Our target is a VOC domain-containing protein from a Poribacteria bacterium. The site is a set of strands and their neighbouring loops, with both hydrophobic and charged side chains.

The target reads: MHQEGKINNWFNYKRPCGPKCISSILEKGVAKMPEITAQSFNHVALWVKDVRKSADWYVEYLGLQEASASEHRIFLKLADGGVLALFETSDTDKIGTGVHHLAFNLPNQQEVSALETLRQQNISLLQRGPNLSFQDPDGYWIHFS

We start from this 65-residue minibinder, which presents two helices to the site: SSLEEAMDAIMKASSEVDKYLDKEIERLKAEEGKAEEAEKLKKAADELAEEFLNIYGKMRQLAQQ

Predicted complex (target, then binder):
């Protein structure tokens, strides 16, 4: 997509030919498109059936921190300050559609002990390709990286 | 840090606004013939909550500099 001008409006959305192409453009000394380099996830938002149930699940099993709460919306913080945002919907067509899975980092290479803890807490684990995975209350697939 | 405290304050403000709007949404859902208005308010409340997430995210980006 061609951006008109520099960074226009983050709220309206939004690339170049790639990192190597950007380097070539700089060598030619020609005016260039603004460089876009996404740094990290600010947040991910999920449609869920029951925000209280989902939030309690993520707090209990993945240690997220509840930062904002209401009847229809609950925001959870990860350890790095990123946000998993839960939005209530009764529209089941919105739930899970298009999300293949979520993957969370663990500190200090804790994957083996974390999976054992989840098993002891009666979370069902399923081998999905190379990853032992599990589901949240709405069926969103999760594994650790 | 004081920026981390401000980020927490943004989340608290988002929560209080959400609680207020959620009460209004539920009041409308309970009134006969008001379901469409309740859904419009819920959509607007969802969008406002995303603005709080954007403010929080900008502050987090600054804190990481």
């Amino acid at each position: 997509m061609h951006q008109e001008g520099k960074i226009n409006n983050w709220f309206n959305y939004k690339r170049p030919c790639g990192p190597k192409c950007i380097s070539s453009i700089l060598e030619k000394g020609v005016a260039k498109m603004p460089e876009i380099t996404a740094q990290s996830f600010n947040h991910v938002a999920l449609w869920v059936k029951d925000v209280r149930k989902s939030a309690d699940w993520y707090v209990e099993y993945l240690g997220l921190q509840e930062a904002s709460a209401s009847e229809h919306r609950i925001f959870l913080k990860l350890a790095d300050g990123g946000v998993l945002a839960l939005f209530e919907t009764s529209d089941t067509d919105k739930i899970g559609t298009g999300v293949h899975h979520l993957a969370f980092n663990l500190p200090n290479q804790q994957e083996v002990s974390a999976l054992e803890t989840l098993r002891q807490q009666n979370i069902s684990l399923l081998q999905r390709g190379p990853n032992l995975s599990f589901q949240d209350p709405d069926g969103y697939w999760i594994h650790f990286s | 840090s004081s920026l981390e405290e401000a980020m927490d304050a943004i989340m608290k403000a988002s929560s209080e606004v959400d609680k207020y709007l959620d009460k209004e949404i539920e009041r409308l859902k309970a009134e006969e013939g008001k379901a469409e208005e309740a859904e419009k308010l819920k959509k607007a409340a969802d969008e406002l909550a995303e603005e709080f997430l954007n403010i929080y995210g900008k502050m987090r980006q600054l804190a990481q500099q």

Every structure and binding outcome here is computed, and nothing is measured. Substitutions are always in the binder, each design building on the running best.

We begin with Glu26 to Ile, Leu53 to Glu and Tyr56 to Asn. On the target, Glu26 touches Glu71 and His72, Leu53 touches His43, Phe75 and Val83, and Tyr56 touches Lys77, Gly81 and Val83. The change seems to hurt predicted binding badly. No reliable pose emerges, perhaps because two hydrophobic contacts turn polar.

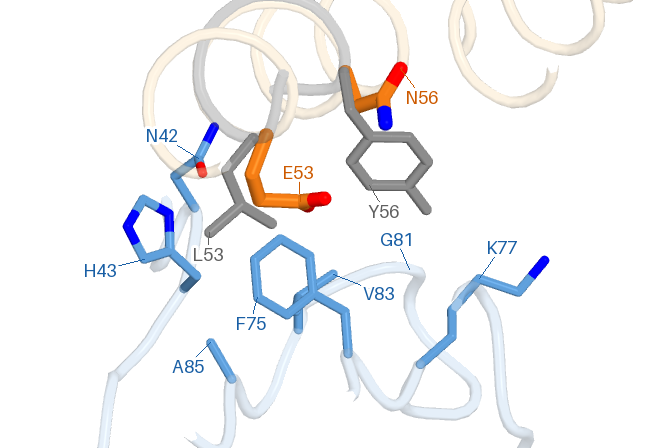
Leu53 to Glu and Tyr56 to Asn near target His43, Phe75 and Val83, with old side chains gray, new ones orange and target residues blue. Throughout, dashed lines are the polar contacts of just the one model drawn; a bond that most other predictions lack is treated as absent in the text.

Next is Asp46 to Phe. The aspartate forms a salt bridge with target Arg73 and lies against Phe87. This variant, set against the running best, is a weaker predicted binder. Its placement is uncertain, and a phenyl ring cannot replace that charge pair.

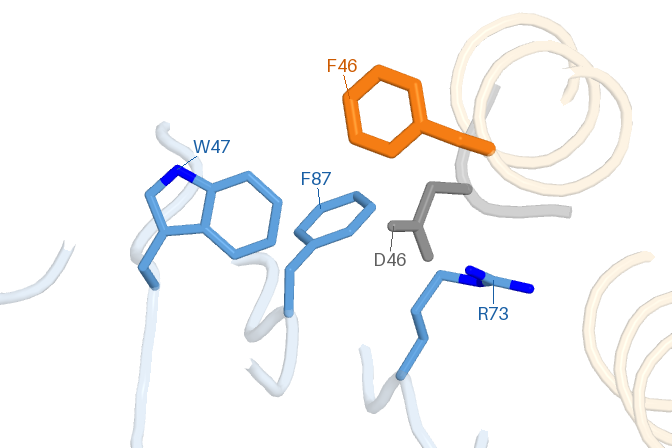
Asp46 to Phe beside target Trp47, Arg73 and Phe87.

Now take Ser15 to Gln with Arg60 to Trp. Ser15 hydrogen-bonds to target Ser68 and Ala69, while Arg60 pairs with Asp80 and bonds to nearby backbone. Introduced together, they improve predicted affinity, and both carry forward. Gln15 keeps the Ala69 bond, and Trp60 lies across the target's Asp80, Gly81 and Gly82. Glycines leave room for a flat ring, though either substitution could be responsible.

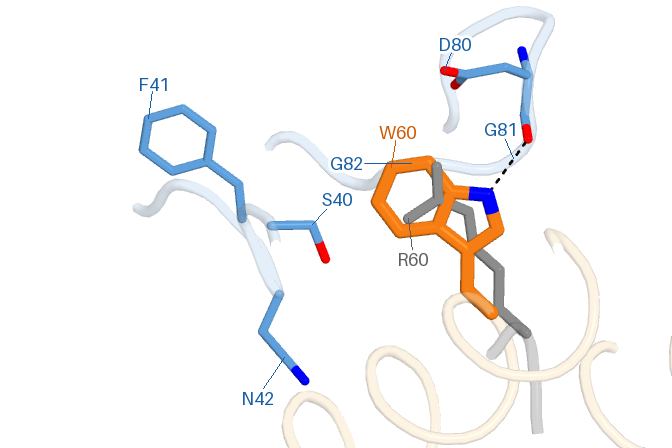
Arg60 to Trp beside target Asp80, Gly81 and Gly82.

Leu62 to Glu alters a residue with no lasting target contact. The change seems to help predicted binding, and we keep it. The glutamate makes no steady contact either, and binder Asp8 loses its salt bridge to target Lys77, so the contacts don't explain this gain.

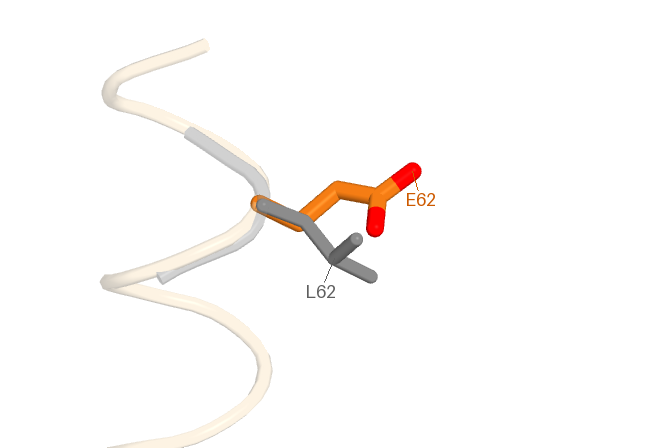
Leu62 to Glu, with no target residue near enough to draw.

We turn to Ser14 to Ile with Asp46 to Tyr. Ser14 grazes target Ser68 and Phe75, and Asp46 pairs with Arg73. Against the running best, this is a much weaker predicted binder. Ile14 meets the target's Phe75 and Tyr46 its Trp47 and Phe87, but that packing apparently cannot repay the lost salt bridge.

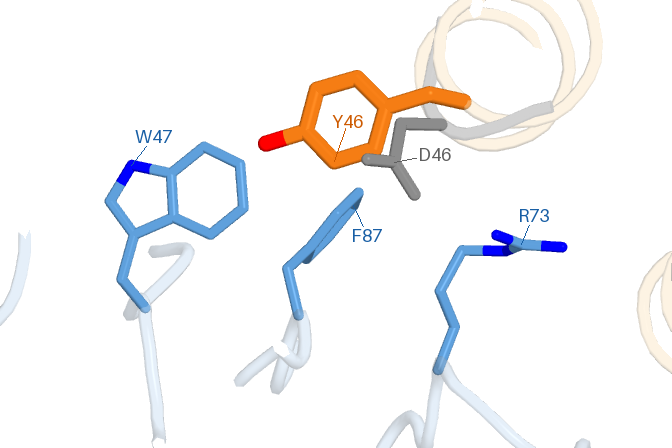
Asp46 to Tyr among target Trp47, Arg73 and Phe87.

The next design combines Lys42 to Arg, Leu53 to Met and Gly57 to Lys. On the target, Lys42 touches His72 and Glu88, Leu53 nestles among His43, Phe75, Ala85 and Phe87, and Gly57 brushes Asn42. Predicted affinity is severely compromised. No dependable complex forms; crowding at 57 is one possible cause.

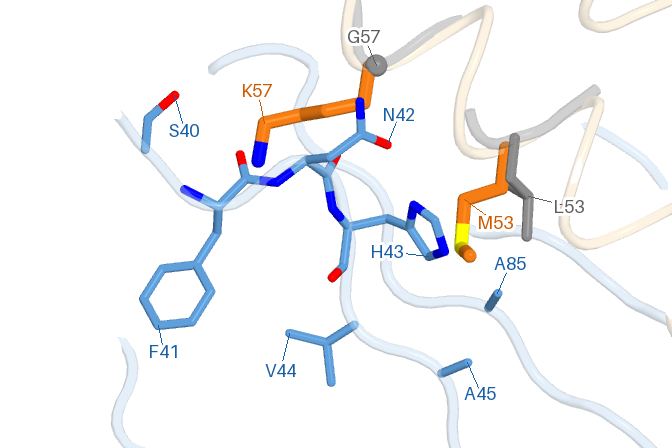
Leu53 to Met and Gly57 to Lys, overlaid on the earlier pose near target Asn42, His43 and Ala85.

Ser14 to Ala removes a hydroxyl from a residue skimming target Ser68 and Phe75. The change seems to hurt predicted binding. Alanine skims the same pair, so the contacts offer no explanation.

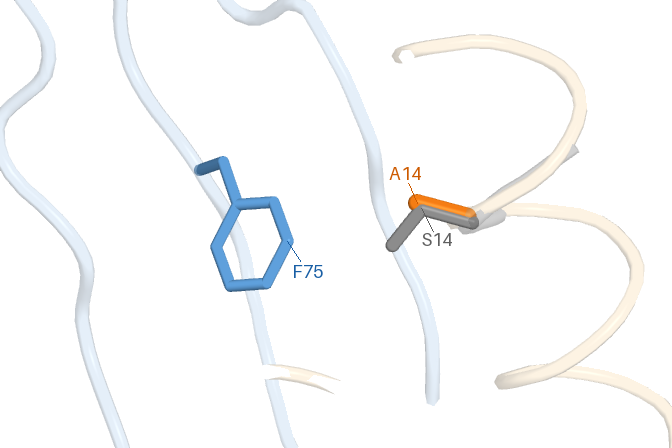
Ser14 to Ala near target Phe75.

Consider Asp46 to Gln with Ala49 to Arg. Both original residues touch target Phe87, and Asp46 also pairs with Arg73. The variant is predicted to bind far more weakly than the running best. Its pose is unresolved, plausibly because Arg73 loses an acidic partner and gains a positive neighbour.

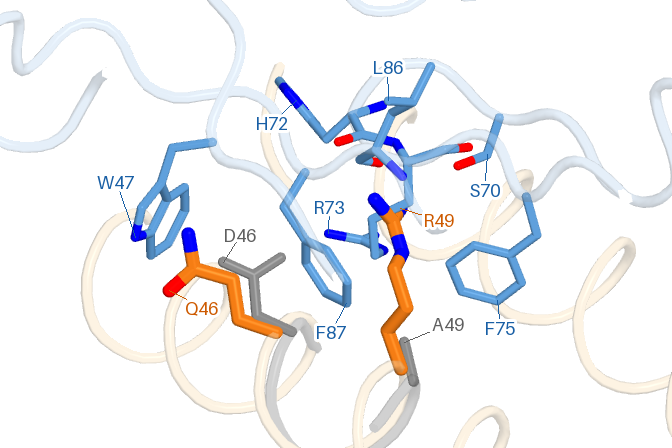
Asp46 to Gln and Ala49 to Arg, overlaid on the earlier pose near target Arg73, Phe75 and Phe87.

Ala49 to Leu enlarges a side chain resting on target Phe87. Introduced alone, it sharply lowers predicted affinity. Leucine contacts the target's Arg73 and Phe75 instead, and binder Lys42 leaves target His72. The extra bulk may fit poorly among its present neighbours.

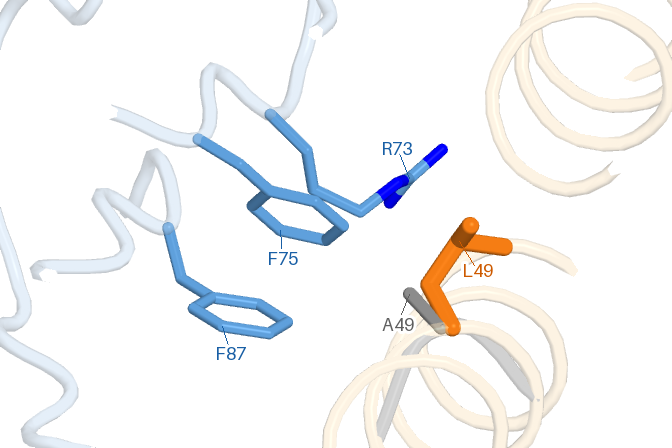
Ala49 to Leu among target Arg73, Phe75 and Phe87.

Now comes Asp46 to Tyr by itself, replacing that partner of target Arg73 and Phe87. The change seems to hurt greatly in the prediction. Tyrosine touches the target's Trp47, Arg73 and Phe87 and bonds to its Glu88 backbone, but the salt bridge goes, and binder Asp22 lets go of target Ser70 and Glu71. Charge appears to matter more than surface covered.

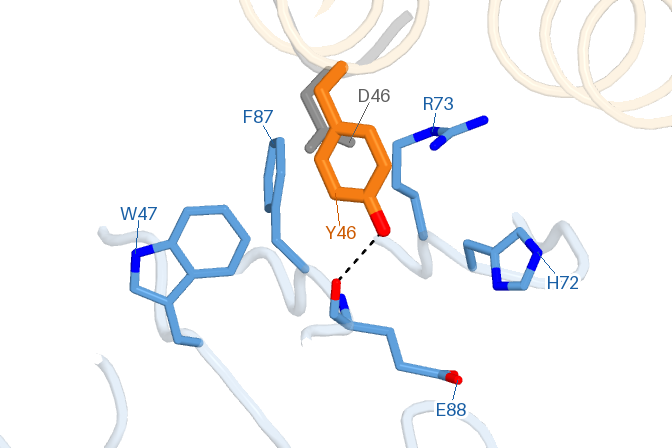
Asp46 to Tyr near target Trp47, Arg73, Phe87 and Glu88.

Next we have Asp18 to Tyr and Asp22 to Ala. Both aspartates pair with target Arg73, and Asp22 also hydrogen-bonds to Ser70, Glu71 and His72. Compared with the running best, this is a far weaker predicted binder. It finds no convincing pose, possibly because alanine cannot sustain that network.

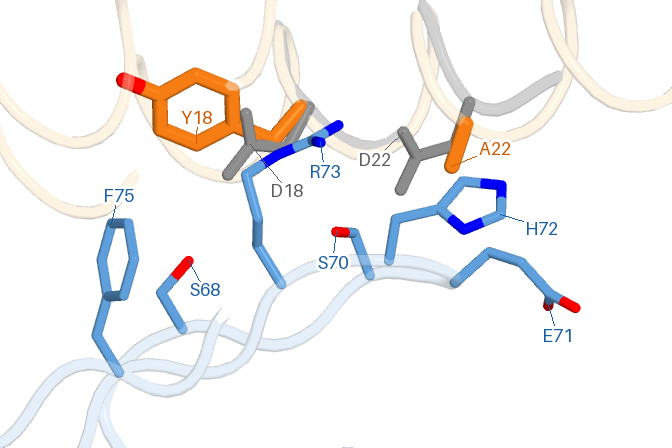
Asp18 to Tyr and Asp22 to Ala, overlaid on the earlier pose near target Ser70, Glu71, His72 and Arg73.

Here are Asp18 to His, Ala49 to Phe and Trp60 to Arg. The original residues meet the target at Arg73, Phe87 and the Asp80 loop, respectively. Together, these substitutions reduce predicted affinity. His18 bonds to target Ser68 and Arg73, Phe49 contacts Arg73 and Phe75, and Arg60 bonds to the Phe41 and Gly81 backbone. Losing the tryptophan's packing may contribute.

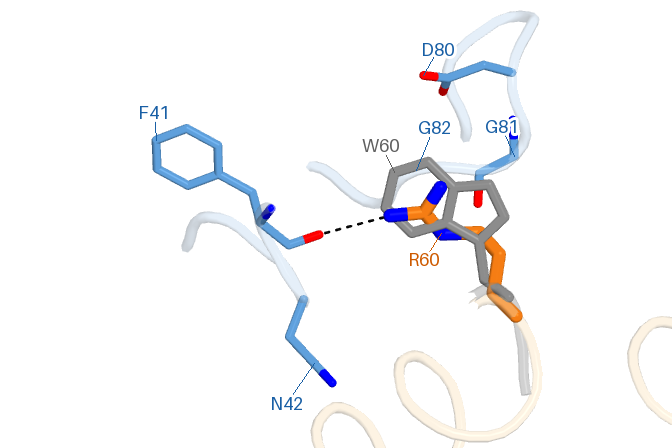
Trp60 to Arg beside target Phe41, Asp80 and Gly81.

Asp18 to Glu comes with Gly57 to Gln. Asp18 pairs with target Arg73, while Gly57 only just reaches Asn42. The change seems to weaken predicted binding substantially. Glu18 keeps the salt bridge and Gln57 bonds to the target's Asn42 and Gly81 backbone, yet binder Met11 leaves target Ala67 and Phe75. The longer side chains may shift the helices.

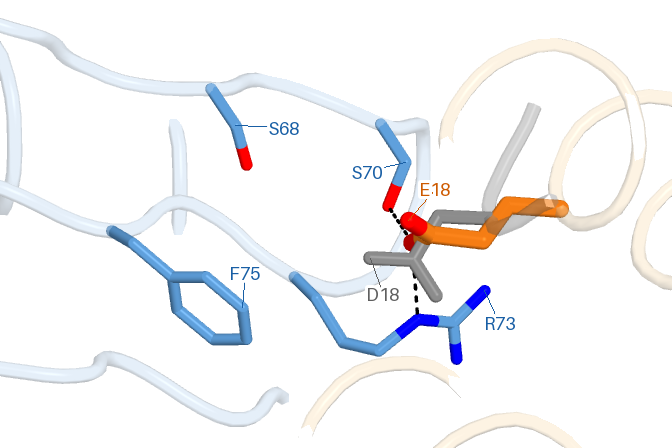
Asp18 to Glu near target Ser70 and Arg73.

Then we try Ala49 to Phe, Gly57 to Gln and Lys58 to Glu. Ala49 sits on target Phe87, and the other two brush Asn42. Beside the running best, this is a much weaker predicted binder. Phe49 and Gln57 gain contacts and Glu58 holds none, while binder Asp22 loses its bonds to target Ser70 and Glu71. Added bulk may again disturb the fit.

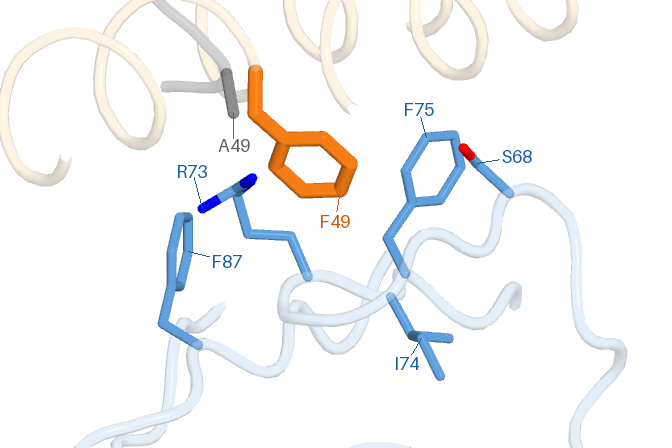
Ala49 to Phe among target Arg73, Ile74, Phe75 and Phe87.

Now take Gln15 to Met with Ala49 to Asp. Gln15 touches target Ser68 and bonds to Ala69, and Ala49 meets Phe87. With both introduced, predicted affinity falls steeply. Asp49 pairs with target Arg73, but Met15 loses the Ala69 bond and binder Asp22 loses bonds to the target loop. A charge against target Phe75 may also be costly.

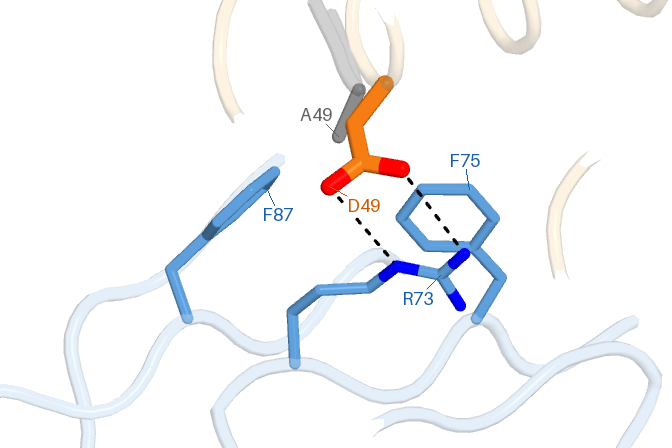
Ala49 to Asp beside target Arg73, Phe75 and Phe87.

The next design has Asp18 to Ser, Tyr20 to Ala and Ala49 to Leu. Asp18 pairs with target Arg73, Tyr20 has no steady target contact, and Ala49 touches Phe87. The change seems to help predicted binding, so all three carry forward. Ser18 hydrogen-bonds to target Ser70 and Arg73, Leu49 lies against Arg73 and Phe75, and Ala20 stays clear. Leucine alone fared badly, so perhaps the smaller serine lets Arg73 accommodate it, though Ala20 could also matter.

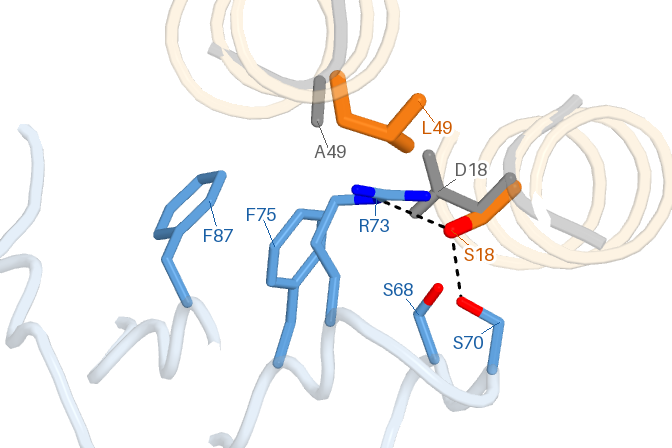
Asp18 to Ser and Ala49 to Leu around target Ser70, Arg73 and Phe75.

We move to Asp46 to Lys and Tyr56 to Lys. Asp46 still pairs with target Arg73, and Tyr56 covers Val83 and bonds to the Gly81 backbone. Set against the running best, this is a far weaker predicted binder. No trustworthy pose appears; Lys46 probably repels Arg73, and the ring at 56 is gone.

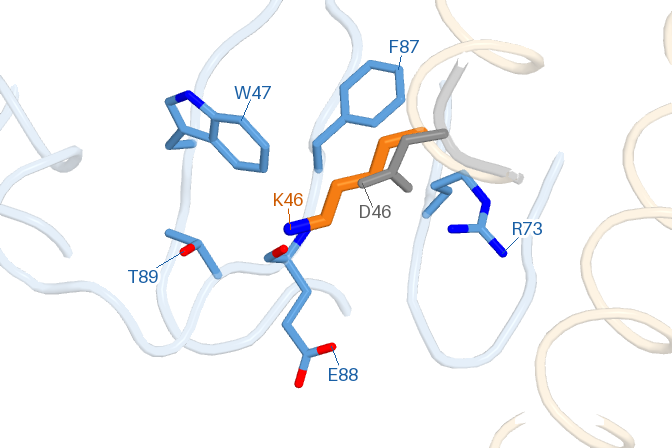
Asp46 to Lys, overlaid on the earlier pose near target Arg73 and Phe87.

Consider Met11 to Trp, Asp22 to Tyr and Lys58 to Tyr. On the target, Met11 contacts Ala67 and Phe75, Asp22 grips Ser70 through Arg73, and Lys58 grazes Asn42. Together, they greatly compromise predicted affinity. The binder cannot be placed with confidence, perhaps because Asp22's network is lost or the rings crowd the interface.

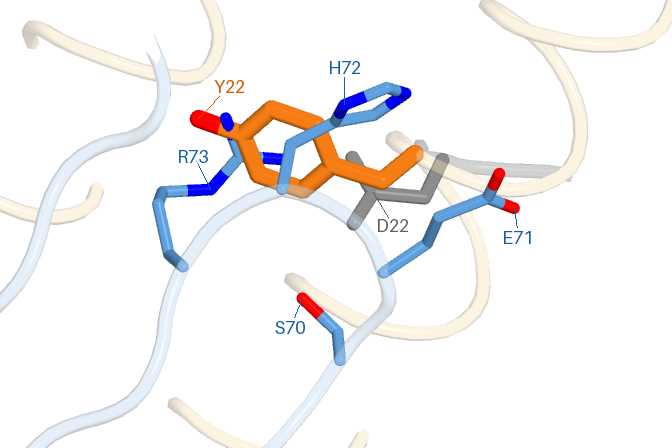
Asp22 to Tyr, overlaid on the earlier pose near target Ser70, Glu71, His72 and Arg73.

The best design overall therefore carries Gln15, Ser18, Ala20, Leu49, Trp60 and Glu62. It has a confidently modelled interface and is predicted to bind far better than the start.

Its sequence is: SSLEEAMDAIMKASQEVSKALDKEIERLKAEEGKAEEAEKLKKAADELLEEFLNIYGKMWQEAQQ

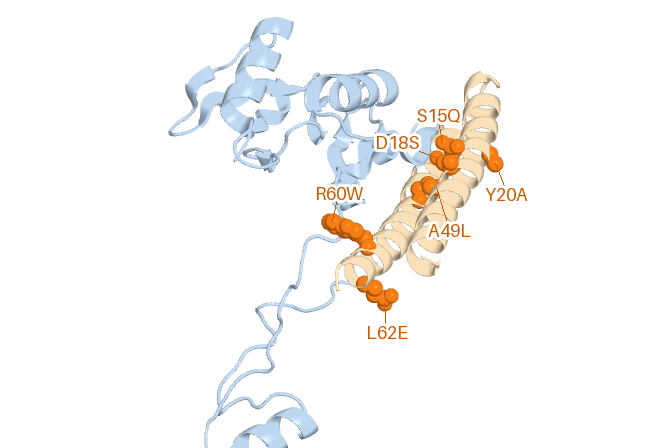
The final complex, with the target pale blue, the binder pale orange and side chains that differ from the start as orange spheres.

So what does this target want? The predictions favor aspartates at binder positions 22 and 46, both paired with target Arg73, with Asp22 also bonding to the adjacent loop. They favor hydrophobic packing from the binder's Met11, Leu53 and Tyr56 over the target's Phe75, Phe87 and Val83, and Trp60 on its glycine pair. Along the target's Ser68 to Ser70, they favor hydrogen-bonding side chains: Ser14, Gln15 and Ser18. Leu49 is favored only in the company of Ser18 and Ala20.

The predictions argue against replacing Asp46, especially with an aromatic. They also discourage replacing Asp22, Leu53 or Tyr56, enlarging Gly57, or putting a charge at 49, though those were tried only in combination. Above all, extra contacts often count for little when the existing network around target Arg73 gives way.